Target: large ribosomal subunit protein uL10, from Bacteria (the sequence may be a single domain of it).

Target sequence: MKEIIAKKAQIVSEIATEIKNSQSYVVVEYRGLNVAQLMTLRRDLAKIGGKFTVYKNNLVSRAAKENGFELDDMLTGPNAFVSATQDPVSVPSLLYKFAKKNPNLVVKGGIVESQIVNANQMQSIAKLPTKPVLISMLLGCLQSPLTKFAYAVKEVAAQKENADA

Starting binder, the first incumbent: GKAKKLIKRIDKIMEEFEKDLDRNIEKIAKILLKIMIYELLGVKSKKQKKKLKRLKKELEKQKKRLKKSIAKFMEKVAKELKKS

Co-folded model of the target and the binder:
Amino acid sequence: MKEIIAKKAQIVSEIATEIKNSQSYVVVEYRGLNVAQLMTLRRDLAKIGGKFTVYKNNLVSRAAKENGFELDDMLTGPNAFVSATQDPVSVPSLLYKFAKKNPNLVVKGGIVESQIVNANQMQSIAKLPTKPVLISMLLGCLQSPLTKFAYAVKEVAAQKENADA
Amino acid sequence: GKAKKLIKRIDKIMEEFEKDLDRNIEKIAKILLKIMIYELLGVKSKKQKKKLKRLKKELEKQKKRLKKSIAKFMEKVAKELKKS
Repeated sequence: MKEIIAKKAQIVSEIATEIKNSQSYVVVEYRGLNVAQLMTLRRDLAKIGGKFTVYKNNLVSRAAKENGFELDDMLTGPNAFVSATQDPVSVPSLLYKFAKKNPNLVVKGGIVESQIVNANQMQSIAKLPTKPVLISMLLGCLQSPLTKFAYAVKEVAAQKENADA
Repeated sequence: GKAKKLIKRIDKIMEEFEKDLDRNIEKIAKILLKIMIYELLGVKSKKQKKKLKRLKKELEKQKKRLKKSIAKFMEKVAKELKKS
């Protein structure tokens, strides 16, 4: 009896830590997905630092309250929970892409940037550039002019060597 | 010759700058993405407004650091050209 209560408390603590350390925490309905679909989803999520876990709703509800969040409105029926540690966009983006091909996966909302977000808001976040994409866009804007400057300097140096020869 | 040594020194300055640029851009991208999310979701509480204001201040600070890094790079290249 006490060991079961202690094990549930440990699971709640683990979920609370996951929520605290995640950049996005996404609630999904997963009923109807077969084993092959789930394995594909887990594999694709792992590539981007996402973790798909099935928890009982009441344990997640308690863990979320420890972090100051009320998730109960979206915790109906069996749910899975996807945590993301690398950036807040990659996991939501992957989940909506997967849901297009696999309609039994339904994104219900979650927690992003210490805010509760509904399904519509999560879909909007999923359309933002991921951190790697944003880095590439910023570097492209800056690197091209600086690279052209550096190549021009090296070309002048090479012309000086040819003239000295 | 002299041009080969100049090119090698400039290549080293470029390599060091590119590492610094990658670090600066990663910091800027992280802050910018947080700001974009706050603006997309709308800021509703005083706590969230303060957080967004802090993020915008930090973004401006990181932008100034990037400008200084670029200026320092250009100064180093110009100094090497004067030596030759």

Structures and binding outcomes alike are computed from models here, and no experiment has yet tested them.

## Variant 1

Q: What happens to predicted binding in the Leu21→Thr + Ile25→Val + Ala29→Asn + Leu40→Tyr variant? All four sit on the binder's first helix. Leu21 packs on the target's Leu139, Ile25 on its Ile135, Leu138, Leu139 and Leu142, Ala29 on Leu134 and Ile135, and Leu40 on Ser124, Ile125 and Leu128.

A: It likely goes down, by a wide margin, and the incumbent stays. The model no longer places the binder reliably, so no new contacts can be read. One possible reason is that Thr21 and Asn29 bring polar groups to a surface lined with leucine and isoleucine. The four substitutions arrive together, so none can be blamed alone.

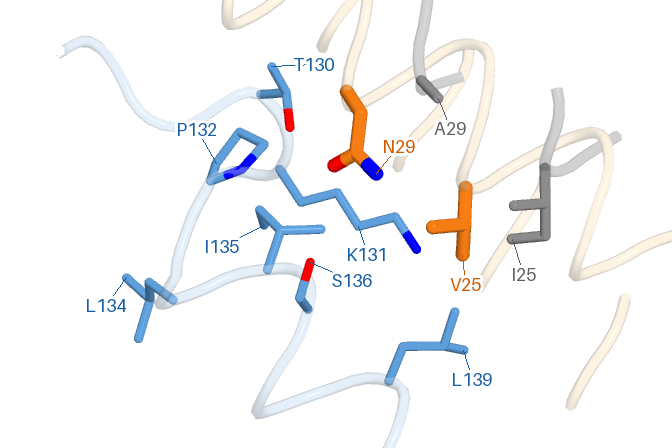
Close-up of Ile25→Val and Ala29→Asn, with target residues including Leu134, Ile135 and Leu139; old side chains are gray, new ones orange and the target's residues blue. Only one of the repeated predictions is pictured each time, with dashes for its possible hydrogen bonds; only those that persist from model to model count as bonds in the text.

## Variant 2

Q: Should I expect Gly1→Ser + Ile25→Val + Lys30→Ala + Ala78→Leu to boost predicted binding? Gly1 only grazes the target's Glu161, and Ile25 packs on Ile135, Leu138, Leu139 and Leu142. Lys30 on the first helix and Ala78 on the second have no steady contact with the target.

A: Yes, a plain boost is likely, and this variant becomes the incumbent. Val25 keeps all its target partners except Leu142, Ala30 lightly touches Lys131, and Ser1 does no more than Gly1 did. Leu78 now packs on the target's Phe149. That added nonpolar contact may help, though nothing here separates it from the other three substitutions.

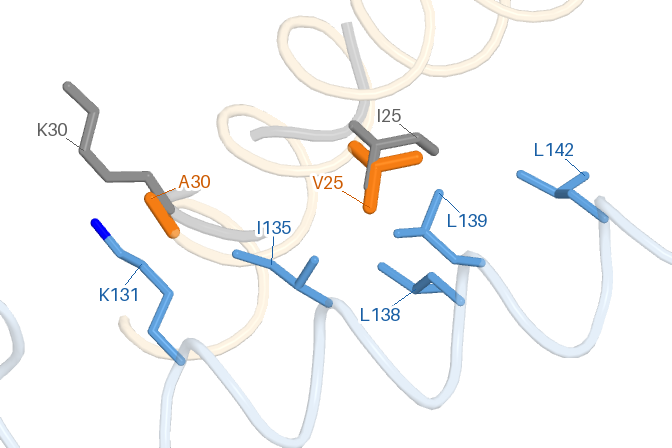
Close-up of Ile25→Val and Lys30→Ala, with the target's Lys131, Ile135, Leu138, Leu139 and Leu142.

## Variant 3

Q: Would you expect Asp11→Asn + Ala29→Glu + Leu33→Phe to help this binder engage the target, by prediction? On the first helix, Asp11 forms a salt bridge with the target's Lys154. Ala29 lightly touches Lys131, Leu134, Ile135 and Leu138, while Leu33 packs on Pro88, Val89, Leu128, Lys131 and Leu134.

A: No, it should hinder predicted engagement badly, so the incumbent stays. Asn11 merely brushes Lys154, and Phe33 keeps only Pro88 and Val89. Glu29 does pack on Lys131, Leu134 and Ile135, but the binder's Glu26 loses its salt bridge with Lys131. A likely contributor is the charge lost at position 11, since neutral asparagine cannot form a salt bridge.

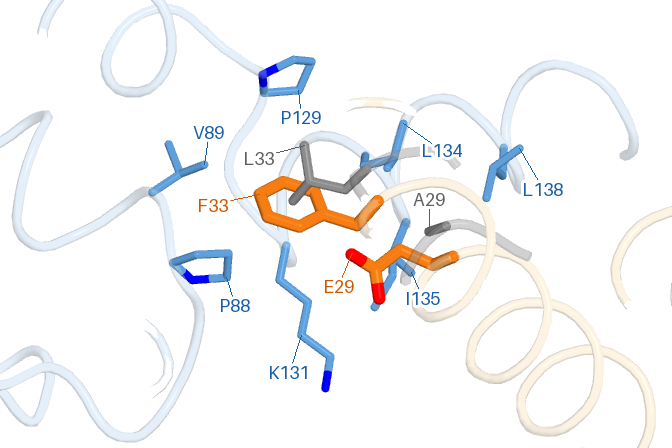
Close-up of Leu33→Phe and Ala29→Glu, with target residues including Pro88, Val89, Lys131, Leu134 and Ile135.

## Variant 4

Q: I'd be much obliged if you could tell me whether Phe17→Trp + Val25→Ile + Ile37→Ala improves the predicted affinity of this binder for the target. Phe17 packs on the target's Leu146, Val25 on Ile135, Leu138 and Leu139, and Ile37 on Pro88, Val112 and Glu113.

A: No, predicted affinity drops, plainly though not drastically, and the incumbent stays. Trp17 still packs on Leu146, and Ile25 keeps the same three partners as Val25. Ala37 has only light contact with Pro88, Glu113, Ile125 and Leu128. These contacts do not settle which substitution causes the decline.

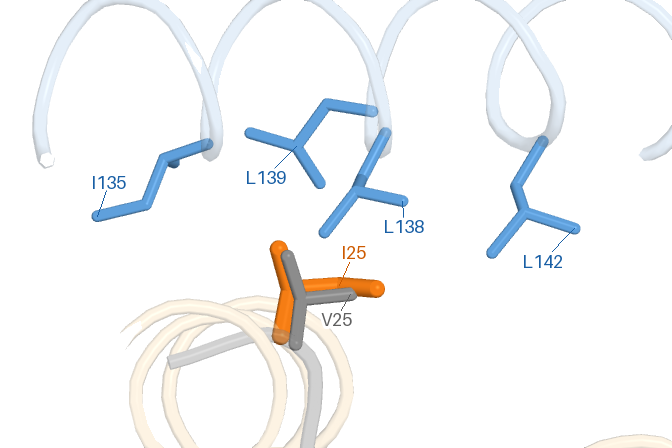
Close-up of Val25→Ile, with the target's Ile135, Leu138, Leu139 and Leu142.

## Variant 5

Q: If Leu21→Ala + Leu41→Ile + Val77→Leu + Leu81→Asn were adopted, would it be worth keeping for predicted binding? On the first helix, Leu21 packs on the target's Leu139, and Leu41 on Gln115, Val117, Gln121 and Ile125. On the second, Val77 packs on Phe149 and Val153, and Leu81 on Val153 and Val156.

A: No, predicted binding declines with it, and the incumbent stays. Ile41 keeps all of Leu41's partners, and Leu77 trades Val153 for Ala150. Ala21 only grazes Leu139, Leu142 and Gln143, while Asn81 loses Val156. The likely cost is nonpolar packing at positions 21 and 81, but the set does not isolate either.

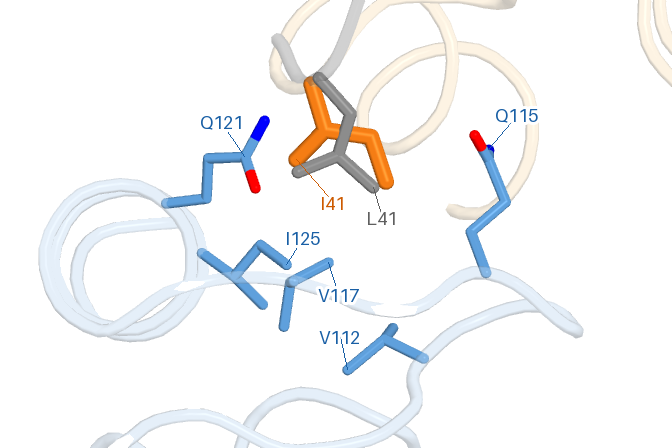
Close-up of Leu41→Ile, with the target's Val112, Gln115, Val117, Gln121 and Ile125.

## Variant 6

Q: What happens to predicted binding in the Leu33→Phe + Leu41→Thr + Ile70→Met variant? Leu33 packs on the target's Pro88, Val89, Leu128, Lys131 and Leu134, and Leu41 on Gln115, Val117, Gln121 and Ile125. Ile70, on the second helix, packs on Leu146.

A: It likely goes down, and far down, so the incumbent stays. Phe33 loses Leu128 and Leu134. Thr41 packs only on Val117, though its backbone now hydrogen-bonds to Gln121. Met70 keeps Leu146 and adds Leu142. Threonine is smaller and more polar than leucine, which may explain the thinner packing at position 41; the share of each substitution stays unknown.

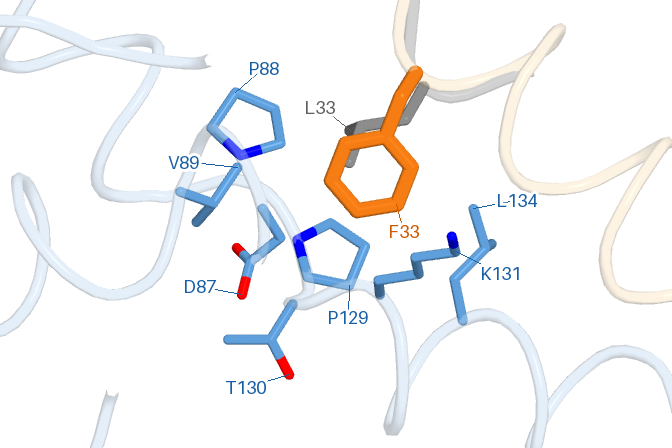
Close-up of Leu33→Phe, with target residues including Pro88, Val89, Lys131 and Leu134.

## Variant 7

Q: Should I expect Asp22→Val + Leu33→Val + Ile37→Ala to boost predicted binding? All are on the first helix. Asp22 barely reaches the target's Leu139. Leu33 packs on Pro88, Val89, Leu128, Lys131 and Leu134, and Ile37 on Pro88, Val112 and Glu113.

A: Yes, a plain boost is likely, and this variant becomes the incumbent. Val22 now packs on Leu139. Val33 keeps only Pro88 and Val89, and Ala37 touches its surroundings lightly, so the gain comes despite lost contacts there. A plausible reason is that position 22 swaps a charged side chain for a nonpolar one beside a leucine.

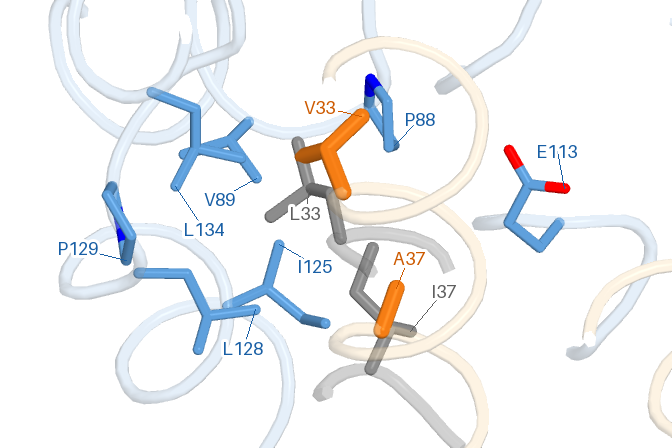
Close-up of Leu33→Val and Ile37→Ala, with target residues including Pro88, Val89, Glu113, Ile125 and Leu128.

## Variant 8

Q: Would you expect Leu21→Ile + Val33→Asn + Lys34→Leu to help this binder engage the target, by prediction? Leu21 packs on the target's Leu139 and Leu142, Val33 on Pro88 and Val89, and Lys34 on the acidic Glu113.

A: No, it should hinder predicted engagement severely, and the incumbent stays. Ile21 keeps Leu142 but loses Leu139. Asn33 gains a side-chain hydrogen bond to the backbone of Pro129 and packs on Pro88, Lys131 and Leu134. Leu34 packs on Pro88 and Glu113. Those gains evidently do not compensate; one likely cost is the loss of lysine's positive charge beside Glu113.

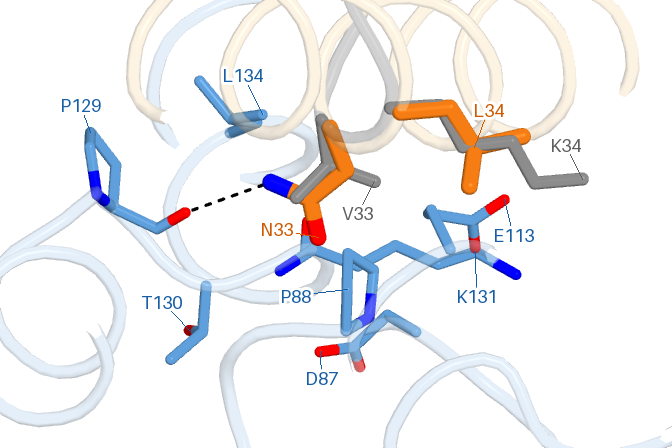
Close-up of Val33→Asn and Lys34→Leu, with target residues including Pro88, Glu113, Pro129, Lys131 and Leu134.

## Variant 9

Q: I'd be much obliged if you could tell me whether Ile10→Leu + Ala29→Asp + Ala30→Ser improves the predicted affinity of this binder for the target. Ile10 packs on the target's Val153 and Lys154, Ala29 on Leu134 and Ile135, and Ala30 lightly touches Lys131.

A: No, predicted affinity drops steeply, and the incumbent stays. The model cannot settle on a trustworthy placement, so there are no new contacts to compare. Asp29 would set a negative charge against nonpolar Leu134 and Ile135, a likely but unisolated cause.

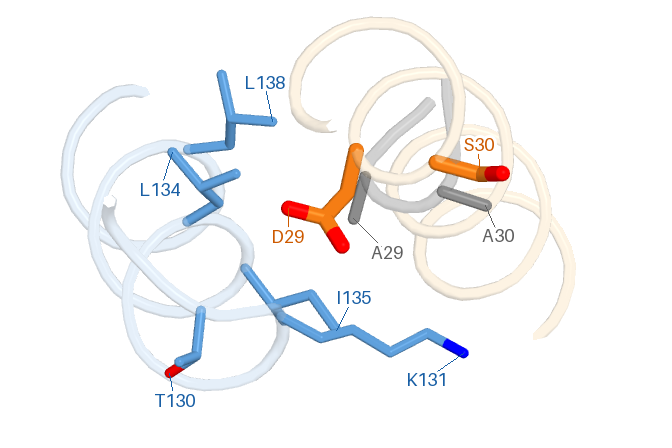
Close-up of Ala29→Asp and Ala30→Ser, with the target's Thr130, Lys131, Leu134, Ile135 and Leu138.

## Variant 10

Q: If Lys4→Asp + Leu21→Val + Leu41→Asn were adopted, would it be worth keeping for predicted binding? Lys4 grazes the target's Glu161, Leu21 packs on Leu139 and Leu142, and Leu41 packs on Val112, Gln115, Val117, Gln121 and Ile125.

A: No, predicted binding declines sharply with it, and the incumbent stays. Asp4 has no steady contact, Val21 only skims Leu139 and Leu142, and Asn41 retains Ile125 alone. Asparagine is a polar stand-in for leucine, so the nonpolar packing lost at position 41 probably matters, alongside whatever the other two contribute.

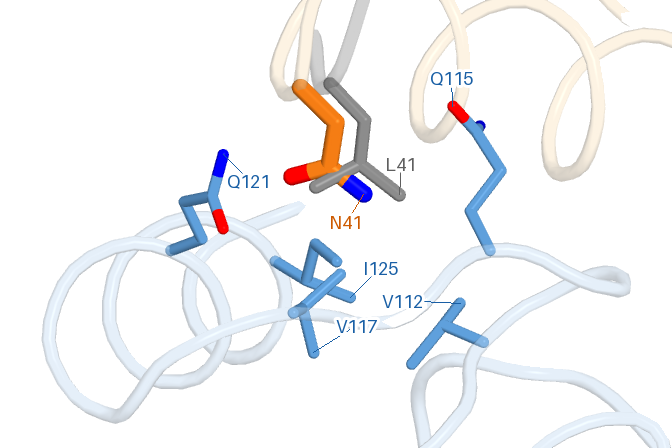
Close-up of Leu41→Asn, with the target's Val112, Gln115, Val117, Gln121 and Ile125.

## Variant 11

Q: What happens to predicted binding in the Met14→Glu + Met36→Tyr + Ala37→Val variant? Met14 packs on the target's Thr147 and Ala150, and Met36 on Leu128, Pro129 and Leu134. Ala37 has slight contact with Pro88, Glu113, Ile125 and Leu128.

A: It likely goes up, plainly, and this variant becomes the incumbent. Glu14 keeps Ala150 and gains a salt bridge with Lys154. Tyr36 holds the same three partners as Met36, and Val37 now packs on Pro88, Glu113 and Ile125. The new pairing of opposite charges at position 14 may help, but the three substitutions are not separated.

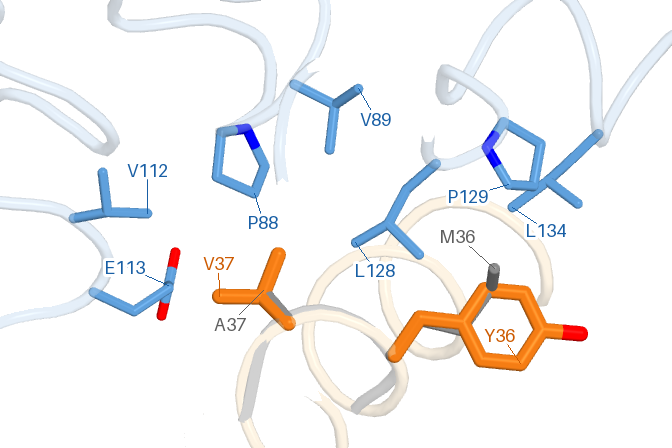
Close-up of Ala37→Val and Met36→Tyr, with target residues including Pro88, Glu113, Leu128, Pro129 and Leu134.

## Variant 12

Q: Should I expect Leu32→Met + Met74→Ile + Leu81→Tyr to boost predicted binding? Leu32 lightly touches the target's Leu134 and Leu138. On the second helix, Met74 packs on Phe149, and Leu81 on Val153, Val156 and Ala157.

A: No, expect no real change, and the incumbent stays. Met32 packs on Leu134, Ile74 adds Leu146 to Phe149, and Tyr81 keeps all three of Leu81's partners. Elsewhere, the binder's Leu6 lets go of Ala157. The replacements are all sizeable and largely preserve the packing, which probably explains the flat result.

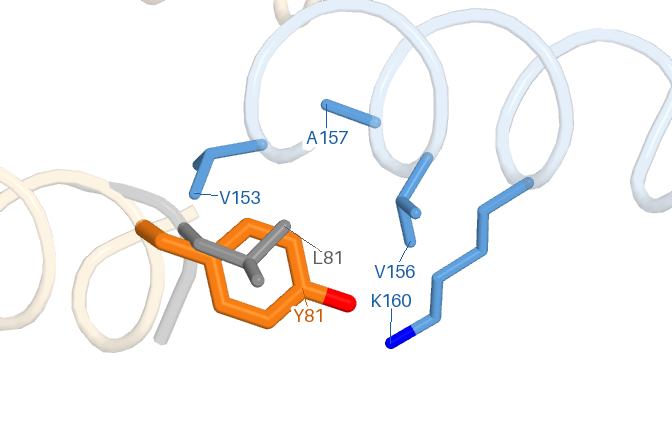
Close-up of Leu81→Tyr, with the target's Val153, Val156, Ala157 and Lys160.

## Variant 13

Q: Would you expect Glu26→Leu + Ala30→Gln + Tyr36→Gly + Val77→Met to help this binder engage the target, by prediction? Glu26 packs on the target's Ile135, Ala30 skims Lys131, Tyr36 packs on Leu128, Pro129 and Leu134, and Val77 on Phe149 and Val153.

A: No, it should hinder predicted engagement, and the incumbent stays. Leu26 still packs on Ile135, Gln30 hydrogen-bonds to Gln23 and Lys131, and Met77 adds Ala150. Gly36, however, merely brushes Leu128. Glycine has no side chain to pack with, so the loss there may outweigh the new contacts.

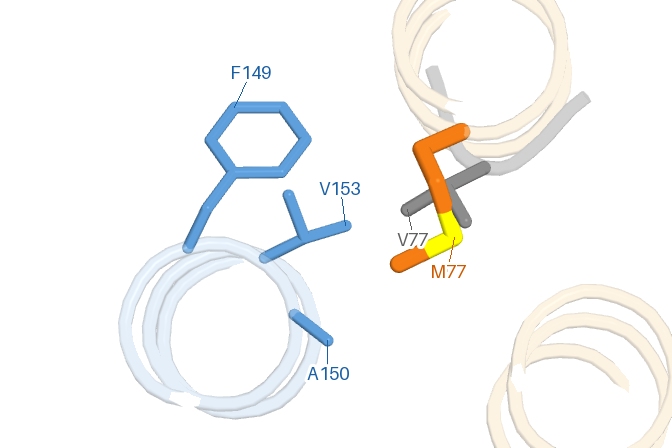
Close-up of Val77→Met, with the target's Phe149, Ala150 and Val153.

## Variant 14

Q: I'd be much obliged if you could tell me whether Ile7→Leu + Phe17→Pro + Tyr38→Trp + Ile70→Val improves the predicted affinity of this binder for the target. Ile7 packs on the target's Lys154, and Phe17 and Ile70 on Leu146. Tyr38 packs on Glu113, and its side chain hydrogen-bonds to that residue's backbone.

A: No, predicted affinity drops heavily, and the incumbent stays. Leu7 keeps Lys154, and Trp38 hydrogen-bonds to Glu113 and packs on it and Gln115. Pro17 has no steady contact, Val70 only grazes Leu142 and Leu146, and the binder's Leu21 loses Leu139 and Leu142. Proline tends to disrupt helices, so position 17 is a likely, unproven culprit.

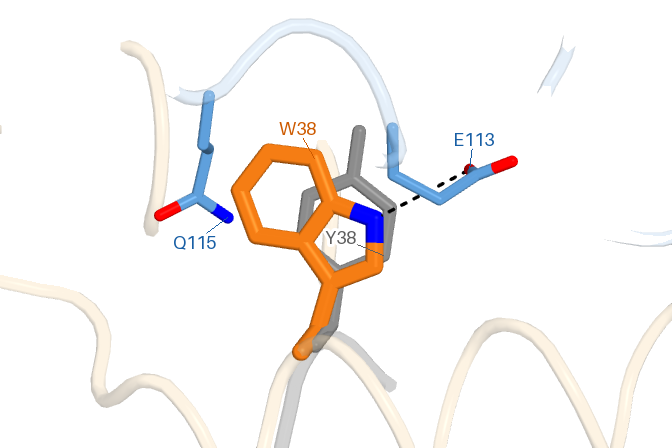
Close-up of Tyr38→Trp, with the target's Glu113 and Gln115.

## Variant 15

Q: If Ala3→Val + Leu40→Ile + Leu66→Trp were adopted, would it be worth keeping for predicted binding? Ala3 packs on the target's Glu161 and hydrogen-bonds to it through its backbone. Leu40 packs on Ser124, Ile125 and Leu128, and Leu66, on the second helix, grazes Leu142.

A: No, predicted binding declines greatly with it, and the incumbent stays. Val3 packs on Ala157, Ala158 and Glu161 but loses the backbone hydrogen bond. Ile40 keeps its partners, and Trp66 packs on Leu142. Elsewhere, Tyr38 loses its hydrogen bond to Glu113. With gains and losses mixed, the contacts do not fully explain so large a drop.

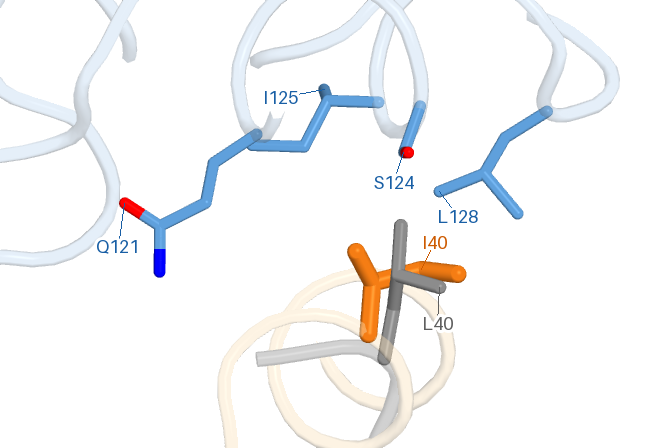
Close-up of Leu40→Ile, with the target's Gln121, Ser124, Ile125 and Leu128.

## The overall best

The best design is the incumbent set by variant 11, predicted to bind far better than the starting binder.

Final binder: SKAKKLIKRIDKIEEEFEKDLVRNVEKIAAILVKIYVYELLGVKSKKQKKKLKRLKKELEKQKKRLKKSIAKFMEKVLKELKKS

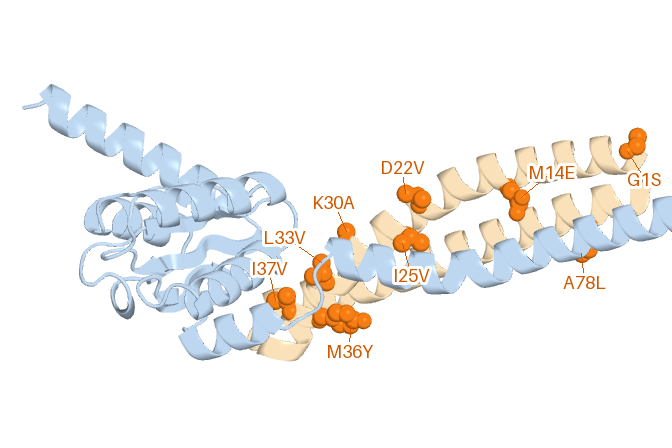
The whole final complex, with the target pale blue, the binder pale orange, and the side chains that differ from the start shown as orange spheres.

## What this target wants

Q: What do the predictions favor in a binder for this target?

A: They favor a long first helix with a nonpolar stripe. Leu21, Val22 and Val25 meet the target's Leu139 and its neighbors, while Leu40 and Leu41 cover the region around Ile125. Leucine looks best at 21: Thr, Ala, Ile and Val all appear in declining variants. At 41, Ile, Thr and Asn do too, always with other substitutions. Small Ala29 suits Leu134 and Ile135 better than Asn, Glu or Asp, as far as combined changes can show.

Near Pro88, Val33 and Val37 are favored, though Ala37 appears in both a better and a worse variant. Phe33 and Asn33 occur only in steep declines. Tyr36 offers a broad side chain to Leu128, Pro129 and Leu134; Gly36 gives that up.

Charge belongs where it finds a partner: Asp11 and Glu14 with the target's Lys154, and Lys34 beside its Glu113. On the second helix, nonpolar Ile70, Val77, Leu78 and Leu81 face Leu146, Phe149 and Val153, with Tyr81 apparently tolerated.

What to avoid, then, is polar or charged groups against the leucine-rich surface, proline within the helix, and trust in added contacts alone, since several variants gain them and still fare worse. Most of these lessons rest on grouped substitutions, so they are leanings to test one at a time.